# Minibinder variants against a DUF1579 domain-containing protein

A lone glutamate on a helix stood out in a binding site built mostly from strands rich in aromatic side chains. The target was a DUF1579 domain-containing protein from a Verrucomicrobiota bacterium. All structures and binding outcomes here were computed, not measured.

Target sequence: MQRLTPALLISLLCNAGAFAIENPVKSSAEIPRNALFDQLIGTWDVRYEYSDKKGNPKTNQGQVHYAWILGGKALQEIWSSNSDRKDLRPFGTTINFYDLKHQRWTAVWIYPAEGMTMIMTGGEVNGSFVLSGHDQSGALQRWSTTSAGQRDSIVVRAEISNDDDKTWLPMGVSYLRRHQE

Starting binder: MIEKKLLPSGGSPVLIIVIRGKEYAVSILLNSNRLKRYKKSLDDIKNILKEEDLTEEEKKELEELAKEVVEDIEEILKKRGIDIKIDYRKYLS

In silico complex, binder last:
């Protein structure tokens, strides 16, 4: 009896709670829950599309991986491309965090091969996650992530404004399909 | 030989140019009126032309890309009331 009392307390705290817990993908309790972010977690095959200057469609392939970092306080995206040798090669990352003081999301895109950084802010707009900010050239960009109505289908759109958000021109669209192993 | 690949992007699009197995990144200019984006494209191309012993065909391909970038610059300047012709070869030299 006496040797079981401390072990029982430890077992109650460790065993039943930890092993009975449903294992959902989730952020820190300190930030607003967003079902889109829960959907995003994991690995996606990407088909990137844009139109060249002559209006011809162009496509490319890649992959993006979404994961919570910093104990669920930031959502990281790791973007990878296929090489000539069919090896996936990471080329850039975005770190998204919720700014509690200003009640908005901040995102930092980092692309080392270009020496690029871009800081954007935003949040949920009509069921989409919408970010905007100026790139290093001063051009205003808008990036939106939208569920396509299915668990395994996401669309990421990139747009640029030359007139301070009065009109928006396309830069490209990434169609995400959940990667199957 | 020059192979061109566009990276899927969470940021700005980048053209990957492959010459004899070596990769170079060139910023792609999609619908921007900001001259700094186009200048970066020209600088990227210029650096490739400096660093490699290129065939004449490879040089022509890179020079044609630079010519297209200069035409975009000329169009932007024209919309701003500046109607000039820019010699892309002088920029690349």
């Amino acid at each position: 009896m006496q040797r079981l009392t401390p072990a029982l307390l430890i077992s109650l705290l460790c065993n039943a709670g930890a092993f009975a817990i449903e294992n959902p993908v989730k952020s820190s309790a300190e930030i607003p829950r967003n079902a889109l972010f829960d959907q995003l977690i994991g690995t996606w095959d990407v088909r990137y599309e844009y139109s060249d200057k002559k209006g011809n469609p162009k496509t490319n392939q890649g992959q993006v991986h979404y994961a919570w970092i910093l104990g669920g306080k930031a959502l990281q995206e790791i973007w990878s491309s296929n090489s000539d040798r069919k090896d996936l090669r990471p080329f850039g990352t975005t770190i998204n965090f919720y700014d509690l003081k200003h009640q908005r999301w901040t995102a930092v895109w980092i692309y080392p091969a270009e020496g690029m950084t871009m800081i954007m802010t935003g949040g949920e707009v009509n069921g989409s996650f919408v970010l905007s900010g100026h790139d290093q050239s001063g051009a205003l960009q808008r990036w939106s992530t939208t569920s396509a109505g299915q668990r395994d289908s996401i669309v990421v759109r990139a747009e640029i404004s030359n007139d301070d958000d009065k009109t928006w021109l396309p830069m490209g669209v990434s169609y995400l399909r959940r990667h199957q192993e | 030989m020059i192979e061109k690949k566009l990276l899927p992007s969470g940021g700005s699009p980048v053209l990957i140019i492959v010459i004899r197995g070596k990769e170079y990144a060139v910023s792609i200019l999609l619908n921007s009126n900001r001259l700094k984006r186009y200048k970066k494209s020209l600088d990227d191309i210029k650096n490739i032309l400096k660093e490699e012993d290129l065939t004449e065909e490879e040089k022509k391909e890179l020079e044609e890309l630079a010519k297209e970038v200069v035409e975009d610059i000329e169009e932007i300047l024209k919309k701003r009331g500046i109607d000039i012709k820019i010699d892309y070869r002088k920029y690349l030299s």

The binder's Leu6, Leu7 and Pro8 lay against target Tyr48, Tyr50, Phe91 and Tyr111, and its Lys40 paired with that glutamate, Glu114. Each round mutated the best binder so far, called the reference, and only mutations from a variant that outperformed it were kept.

## Round 1: Gly10 to Val, Val14 to Phe, Ser32 to Tyr

Predicted binding was reduced, and the variant could not be placed reliably. All three loop residues grew. Gly10 had grazed target Trp109 and Trp143, and Val14 had rested on target Tyr111, so crowding was a plausible cause.

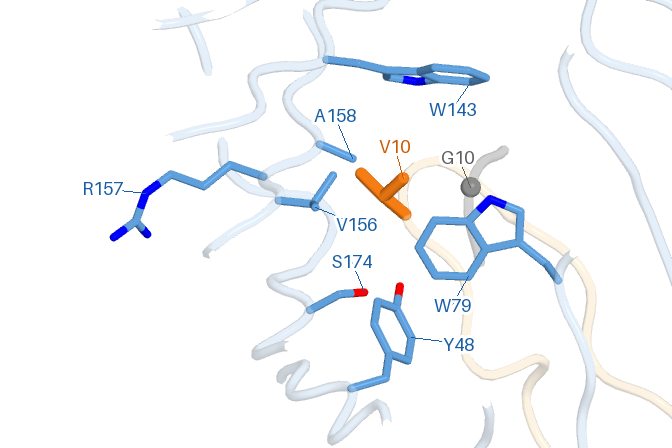
Gly10 to Val, with the old residue gray, the new one orange and target residues, including Trp79 and Trp143, blue. These views use one predicted model apiece and draw its polar contacts as dashes; only those that persist from model to model count as bonds in the text.

## Round 2: Leu30 to Ile, Ser32 to Thr, Val69 to Gln

These mutations left predicted binding essentially unchanged. The loop swaps were conservative: Ile30 covered target Tyr50 and Met171 as leucine had, and Thr32 stayed peripheral. In the second helix, Gln69 gave up only a marginal contact with target Lys53.

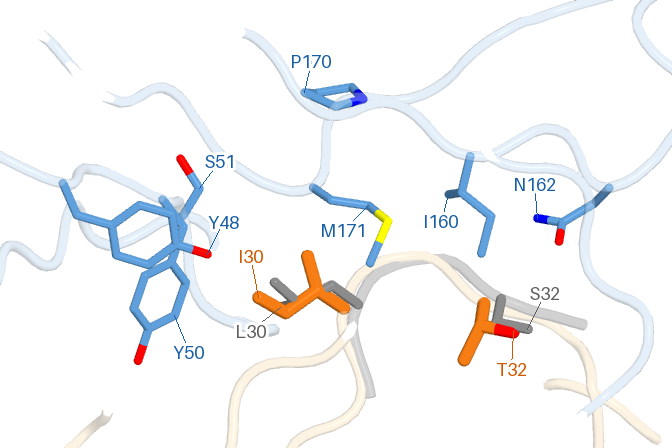
Leu30 to Ile and Ser32 to Thr, with target Tyr50, Ile160 and Met171.

## Round 3: Pro8 to Gly, Arg34 to Asn

The modelled interface improved, and this variant became the reference. Gly8 surrendered proline's packing against target Tyr48, Ser81 and Phe91, although binder Pro13 now reached Tyr48. In another loop, Asn34 stayed against target Ala139 and hydrogen-bonded to the Ser137 backbone. A short amide may have suited that edge, but neither mutation was tested alone.

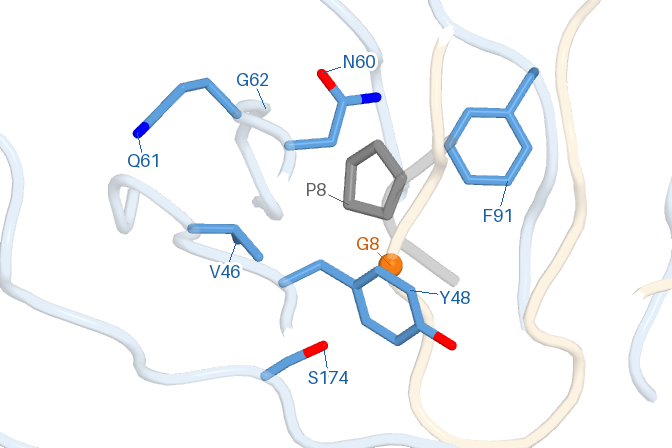
Pro8 to Gly, with target Tyr48, Asn60 and Phe91.

## Round 4: Gly8 to Lys, Ser27 to Tyr, Ser32 to Leu

This variant scored far below the reference, with no dependable binding mode. Lysine probably fitted poorly among the aromatic rings beside position 8, and tyrosine replaced a loop serine that had hydrogen-bonded to target Glu114.

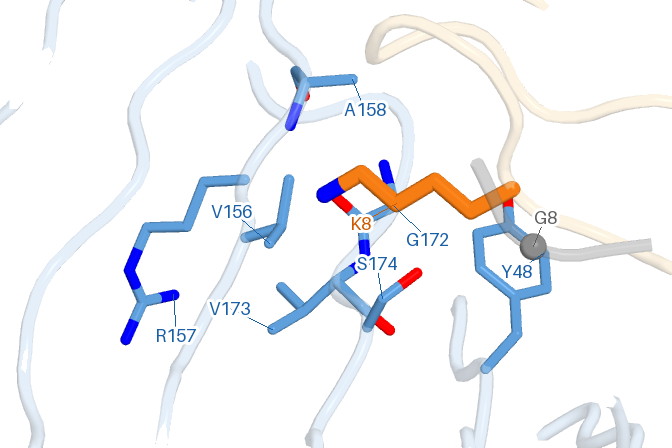
Gly8 to Lys, overlaid on the earlier pose, with target Tyr48, Val156 and Ser174.

## Round 5: Leu6 to Glu, Leu7 to Tyr

Predicted binding was much weaker, and the binder shifted. In the first strand, Glu6 hydrogen-bonded to target Tyr50 but lost leucine's packing and its backbone bond to target Asn60. Tyr7 left target Ser81 and Phe91 for Arg89. The aromatic surface apparently preferred nonpolar partners.

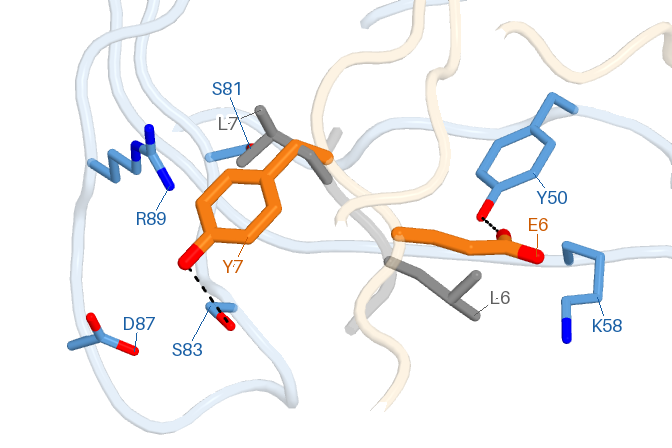
Leu6 to Glu and Leu7 to Tyr, with the old binder overlaid on the new pose beside target Tyr50 and Arg89.

## Round 6: Leu6 to Ile, Ser12 to Ile, Ile16 to Met

The variant scored about level with the reference. Ile6 packed less widely but kept target Tyr50 and the backbone bond to Asn60. Loop residue Ile12 reached target Trp143, while Met16, in the second strand, remained marginal. Small gains and losses may have cancelled.

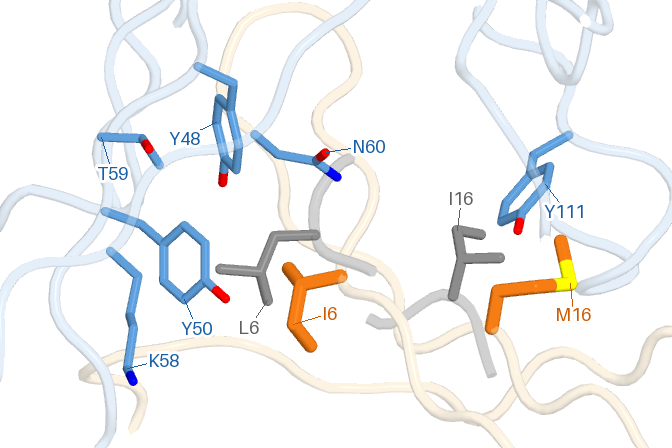
Leu6 to Ile and Ile16 to Met, with target Tyr50, Asn60 and Tyr111.

## Round 7: Gly8 to Ile, Ser9 to Thr

The pair underperformed badly in silico, leaving the binder's placement uncertain. Gly8 had lain near target Tyr48 and Phe91, and Ser9 against target Trp79. Adjacent side chains branching close to the backbone may have distorted this loop.

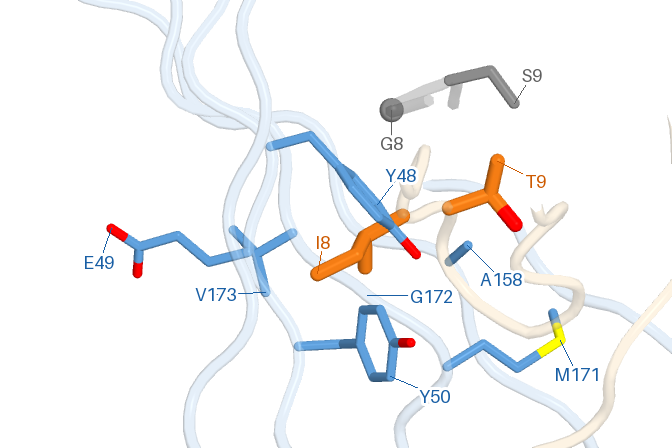
Gly8 to Ile and Ser9 to Thr, overlaid on the earlier pose, with target Tyr48 and Met171.

## Round 8: Glu23 to Tyr, Leu30 to Thr

The modelled interface deteriorated. Thr30 traded leucine's packing on target Tyr50 for a backbone bond to target Lys53, while Tyr23, in the third strand, found no lasting partner. The binder moved and its Leu6 lost hold of target Asn60, perhaps because threonine made a poorer hydrophobic anchor.

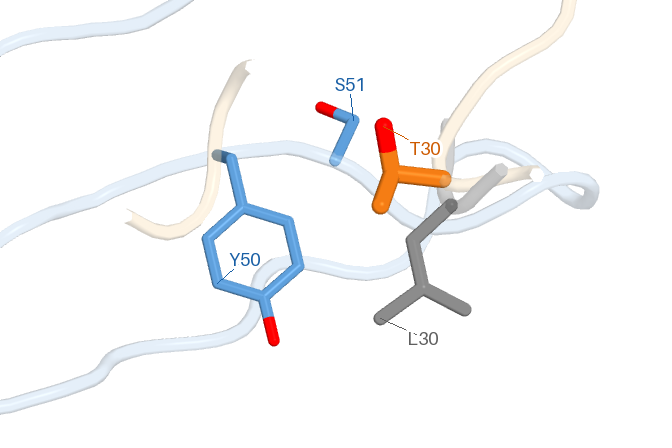
Leu30 to Thr, with the old binder overlaid on the new pose beside target Tyr50 and Ser51.

## Round 9: Leu15 to Gly, Arg37 to Asn

Predicted binding was stronger, and both mutations were carried forward. In the first helix, Asn37 exchanged a salt bridge with target Asp135 for a hydrogen bond to target Ser137. Gly15, in the second strand, only brushed target Tyr111 but may have let the preceding loop settle: binder Ser9 gained a backbone bond to target Trp79, and Val14 met target Phe91. The two effects could not be separated.

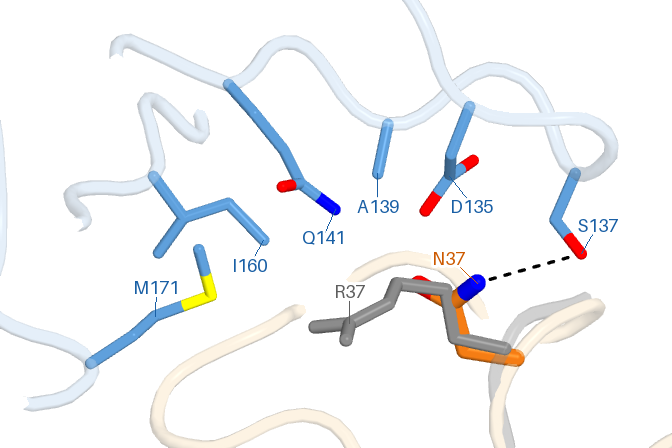
Arg37 to Asn, with target Asp135, Ser137 and Ala139.

## Round 10: Gly8 to Val, Lys40 to Arg

Predicted binding was sharply reduced, and no trustworthy complex emerged. Arginine could in principle have preserved the first helix's salt bridge to target Glu114, so suspicion fell on another branched residue at position 8.

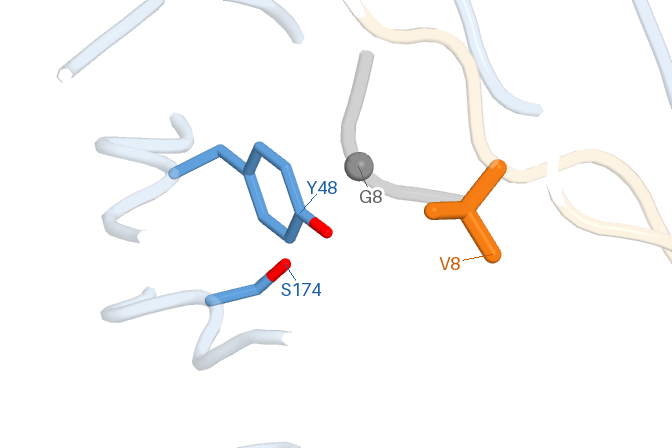
Gly8 to Val, overlaid on the earlier pose, with target Tyr48 and Ser174.

## Round 11: Ser9 to Ile, Pro13 to Phe, Asn33 to Gln

These loop mutations scored far below the reference. Phe13 and Gln33 kept their predecessors' partners, whereas Ile9 lay against target Trp79 and Val156 without serine's backbone bond. Binder Ser12 also lost its hydrogen bond to target Gln141, suggesting that added bulk displaced the loop.

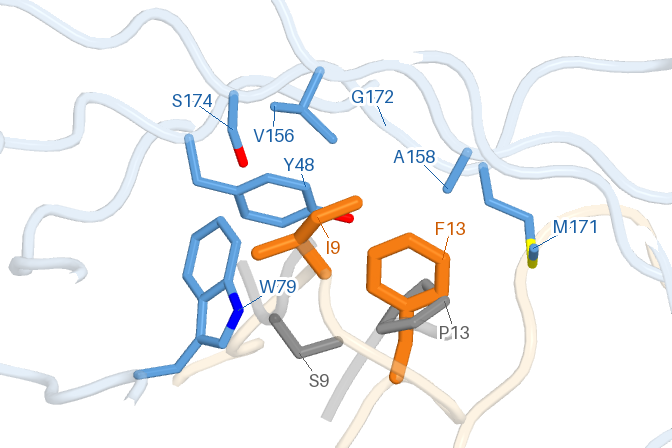
Ser9 to Ile and Pro13 to Phe, with target Trp79, Val156 and Met171.

## Round 12: Glu23 to Gln, Asp44 to Ala

Predicted binding was far weaker, with no reliable pose. Glu23 had hydrogen-bonded to target Ser83, and its charge may have mattered. Asp44, in the first helix, had sat close to target Glu114, yet removing that apparent repulsion did not rescue the variant.

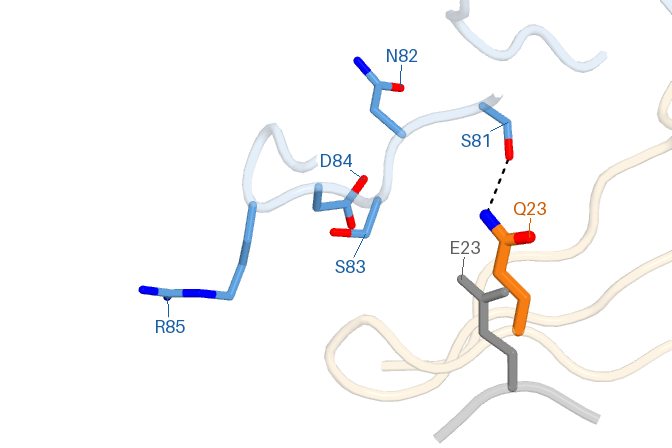
Glu23 to Gln, with target Asn82, Ser83 and Asp84.

## Round 13: Val18 to Glu, Asp44 to Glu

The modelled interface deteriorated markedly. Glu18, in the second strand, skimmed target Ser83, possibly bringing its charge too near target Asp84. Glu44 still faced the like charge of target Glu114, and binder Leu30 lost target Met171. These modest changes did not fully explain the drop.

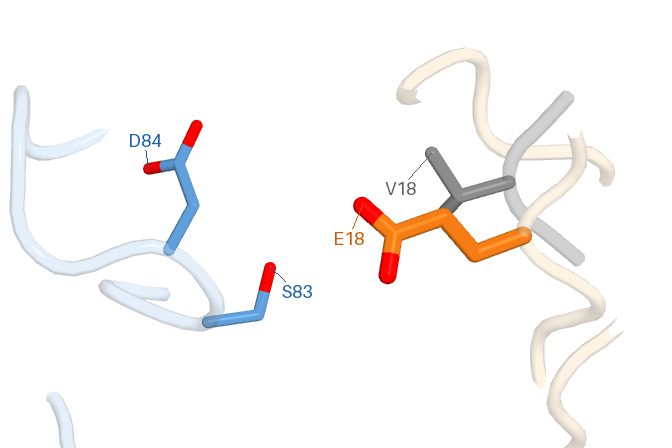
Val18 to Glu, with target Ser83 and Asp84.

## Round 14: Lys5 to Leu, Leu6 to Thr, Asn37 to His

The combination underperformed in silico. In the first strand, Leu5 lay against target Asp84 instead of bonding to the Ser83 backbone, while Thr6 retained leucine's contacts. His37 lost the hydrogen bond to target Ser137. Binder Ser9 and Glu23 also shed hydrogen bonds, so polar losses were a likely cost.

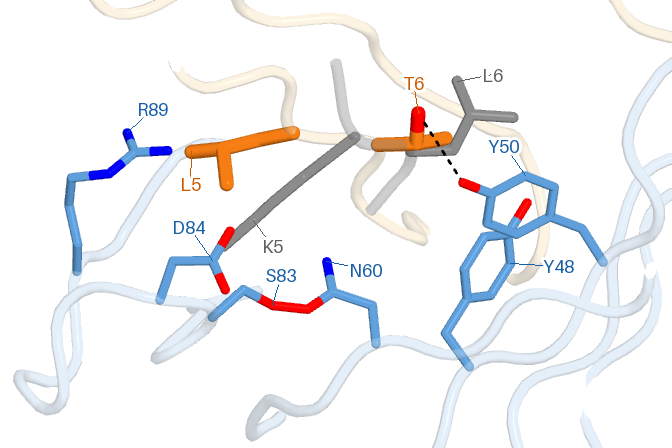
Lys5 to Leu and Leu6 to Thr, with target Tyr50, Asn60 and Asp84.

## Round 15: Gly10 to Arg, Val14 to Lys, Lys22 to Glu

Predicted binding was greatly reduced, and the binder found no convincing position. Gly10 had bordered target Trp79 and Trp143, and Val14 had covered target Phe91 and Tyr111, probably costly places to bury charge. Lys22, in the third strand, had lacked a stable target partner.

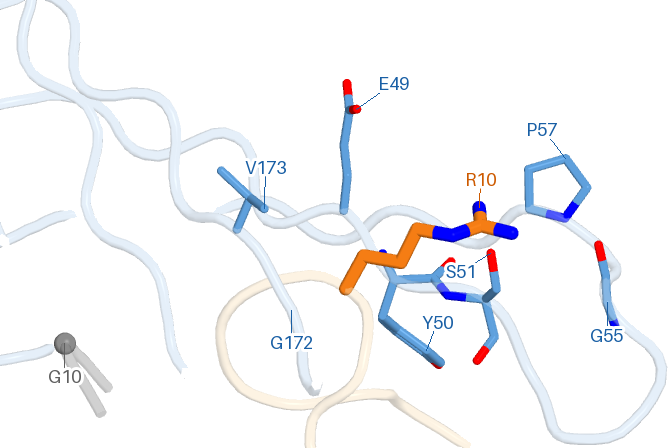
Gly10 to Arg, overlaid on the earlier pose, with target Glu49, Tyr50 and Val173.

## Round 16: Glu23 to Asp, Leu30 to Met

Although conservative, this pair scored far below the reference and could not be docked with confidence. Aspartate may have been too short to reach target Ser83, or flexible methionine may have sat less well on target Tyr50 and Met171.

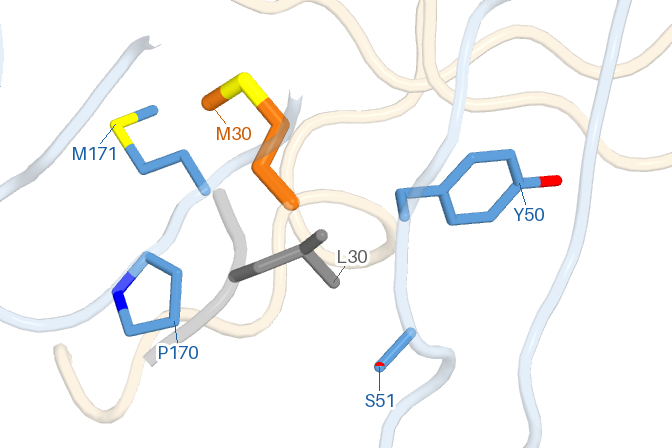
Leu30 to Met, with target Tyr50 and Met171.

## Round 17: Lys5 to Met, Gly8 to Pro, Lys36 to Arg

This variant outperformed the reference in silico and replaced it. The restored Pro8 nestled among target Val46, Tyr48, Asn60, Trp79 and Ser81, and binder Ser9 moved its backbone bond to target Ser174. Met5 rested on target Ser83, while Arg36, in the first helix, added a hydrogen bond to the target's Ser137 backbone. Proline's compact ring plausibly filled space that glycine had left open. However, its removal had accompanied a gain in round 3, so context or the companion mutations probably mattered.

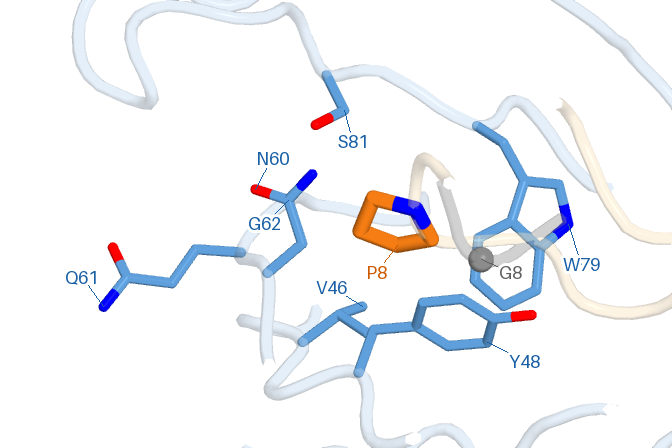
Gly8 to Pro, with target Val46, Tyr48 and Trp79.

## Round 18: Val26 to Asn, Asn34 to Ser

Predicted binding was weaker with these loop mutations. Asn26 remained at the fringe of target Glu114, and Ser34 added a hydrogen bond to target Ser137 but left Ala139. Binder Leu7 and Pro8 also lost some packing, which may have outweighed the new bond.

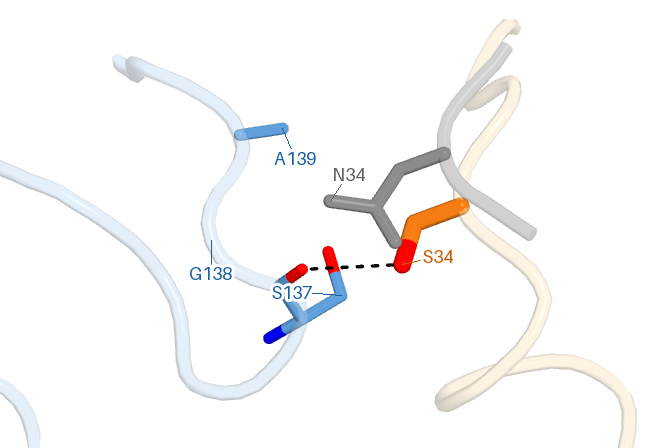
Asn34 to Ser, with target Ser137, Gly138 and Ala139.

## The best design and what the target favored

The round 17 variant was best overall, scoring far above the start with a confidently predicted interface. It carried Lys5 to Met, Leu15 to Gly, Arg34 to Asn, Lys36 to Arg and Arg37 to Asn.

Final binder: MIEKMLLPSGGSPVGIIVIRGKEYAVSILLNSNNLRNYKKSLDDIKNILKEEDLTEEEKKELEELAKEVVEDIEEILKKRGIDIKIDYRKYLS

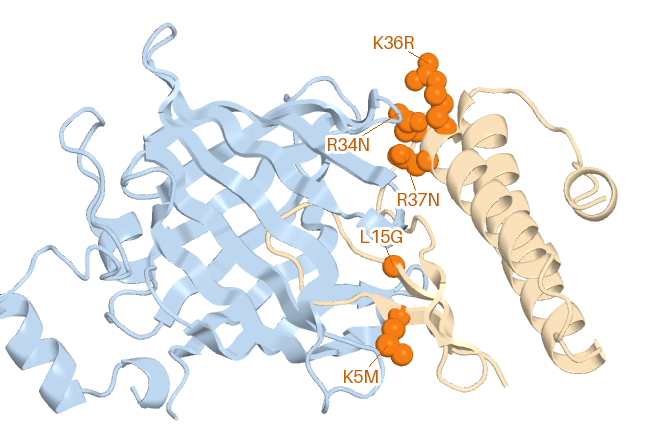
The final complex, with the target pale blue, the binder pale orange and side chains that differ from the start as orange spheres.

Because mutations always came in groups, preferences at single positions remained inferences. Against the target's aromatic strands, the predictions favored a compact, uncharged binder segment: leucine or isoleucine at 6, leucine at 7, proline or glycine at 8, small residues at 9 and 10, and valine at 14. Leucine or isoleucine at 30 suited target Tyr50 and Met171.

Around that core, they favored polar partners: binder Asn34, Arg36 and Asn37 at target Ser137, Glu23 at target Ser83 and Arg89, and Lys40 at target Glu114. Variants scored lower when they put charge or bulk at 8, 9, 10 or 14, placed glutamate at 6 or 18, or replaced Glu23.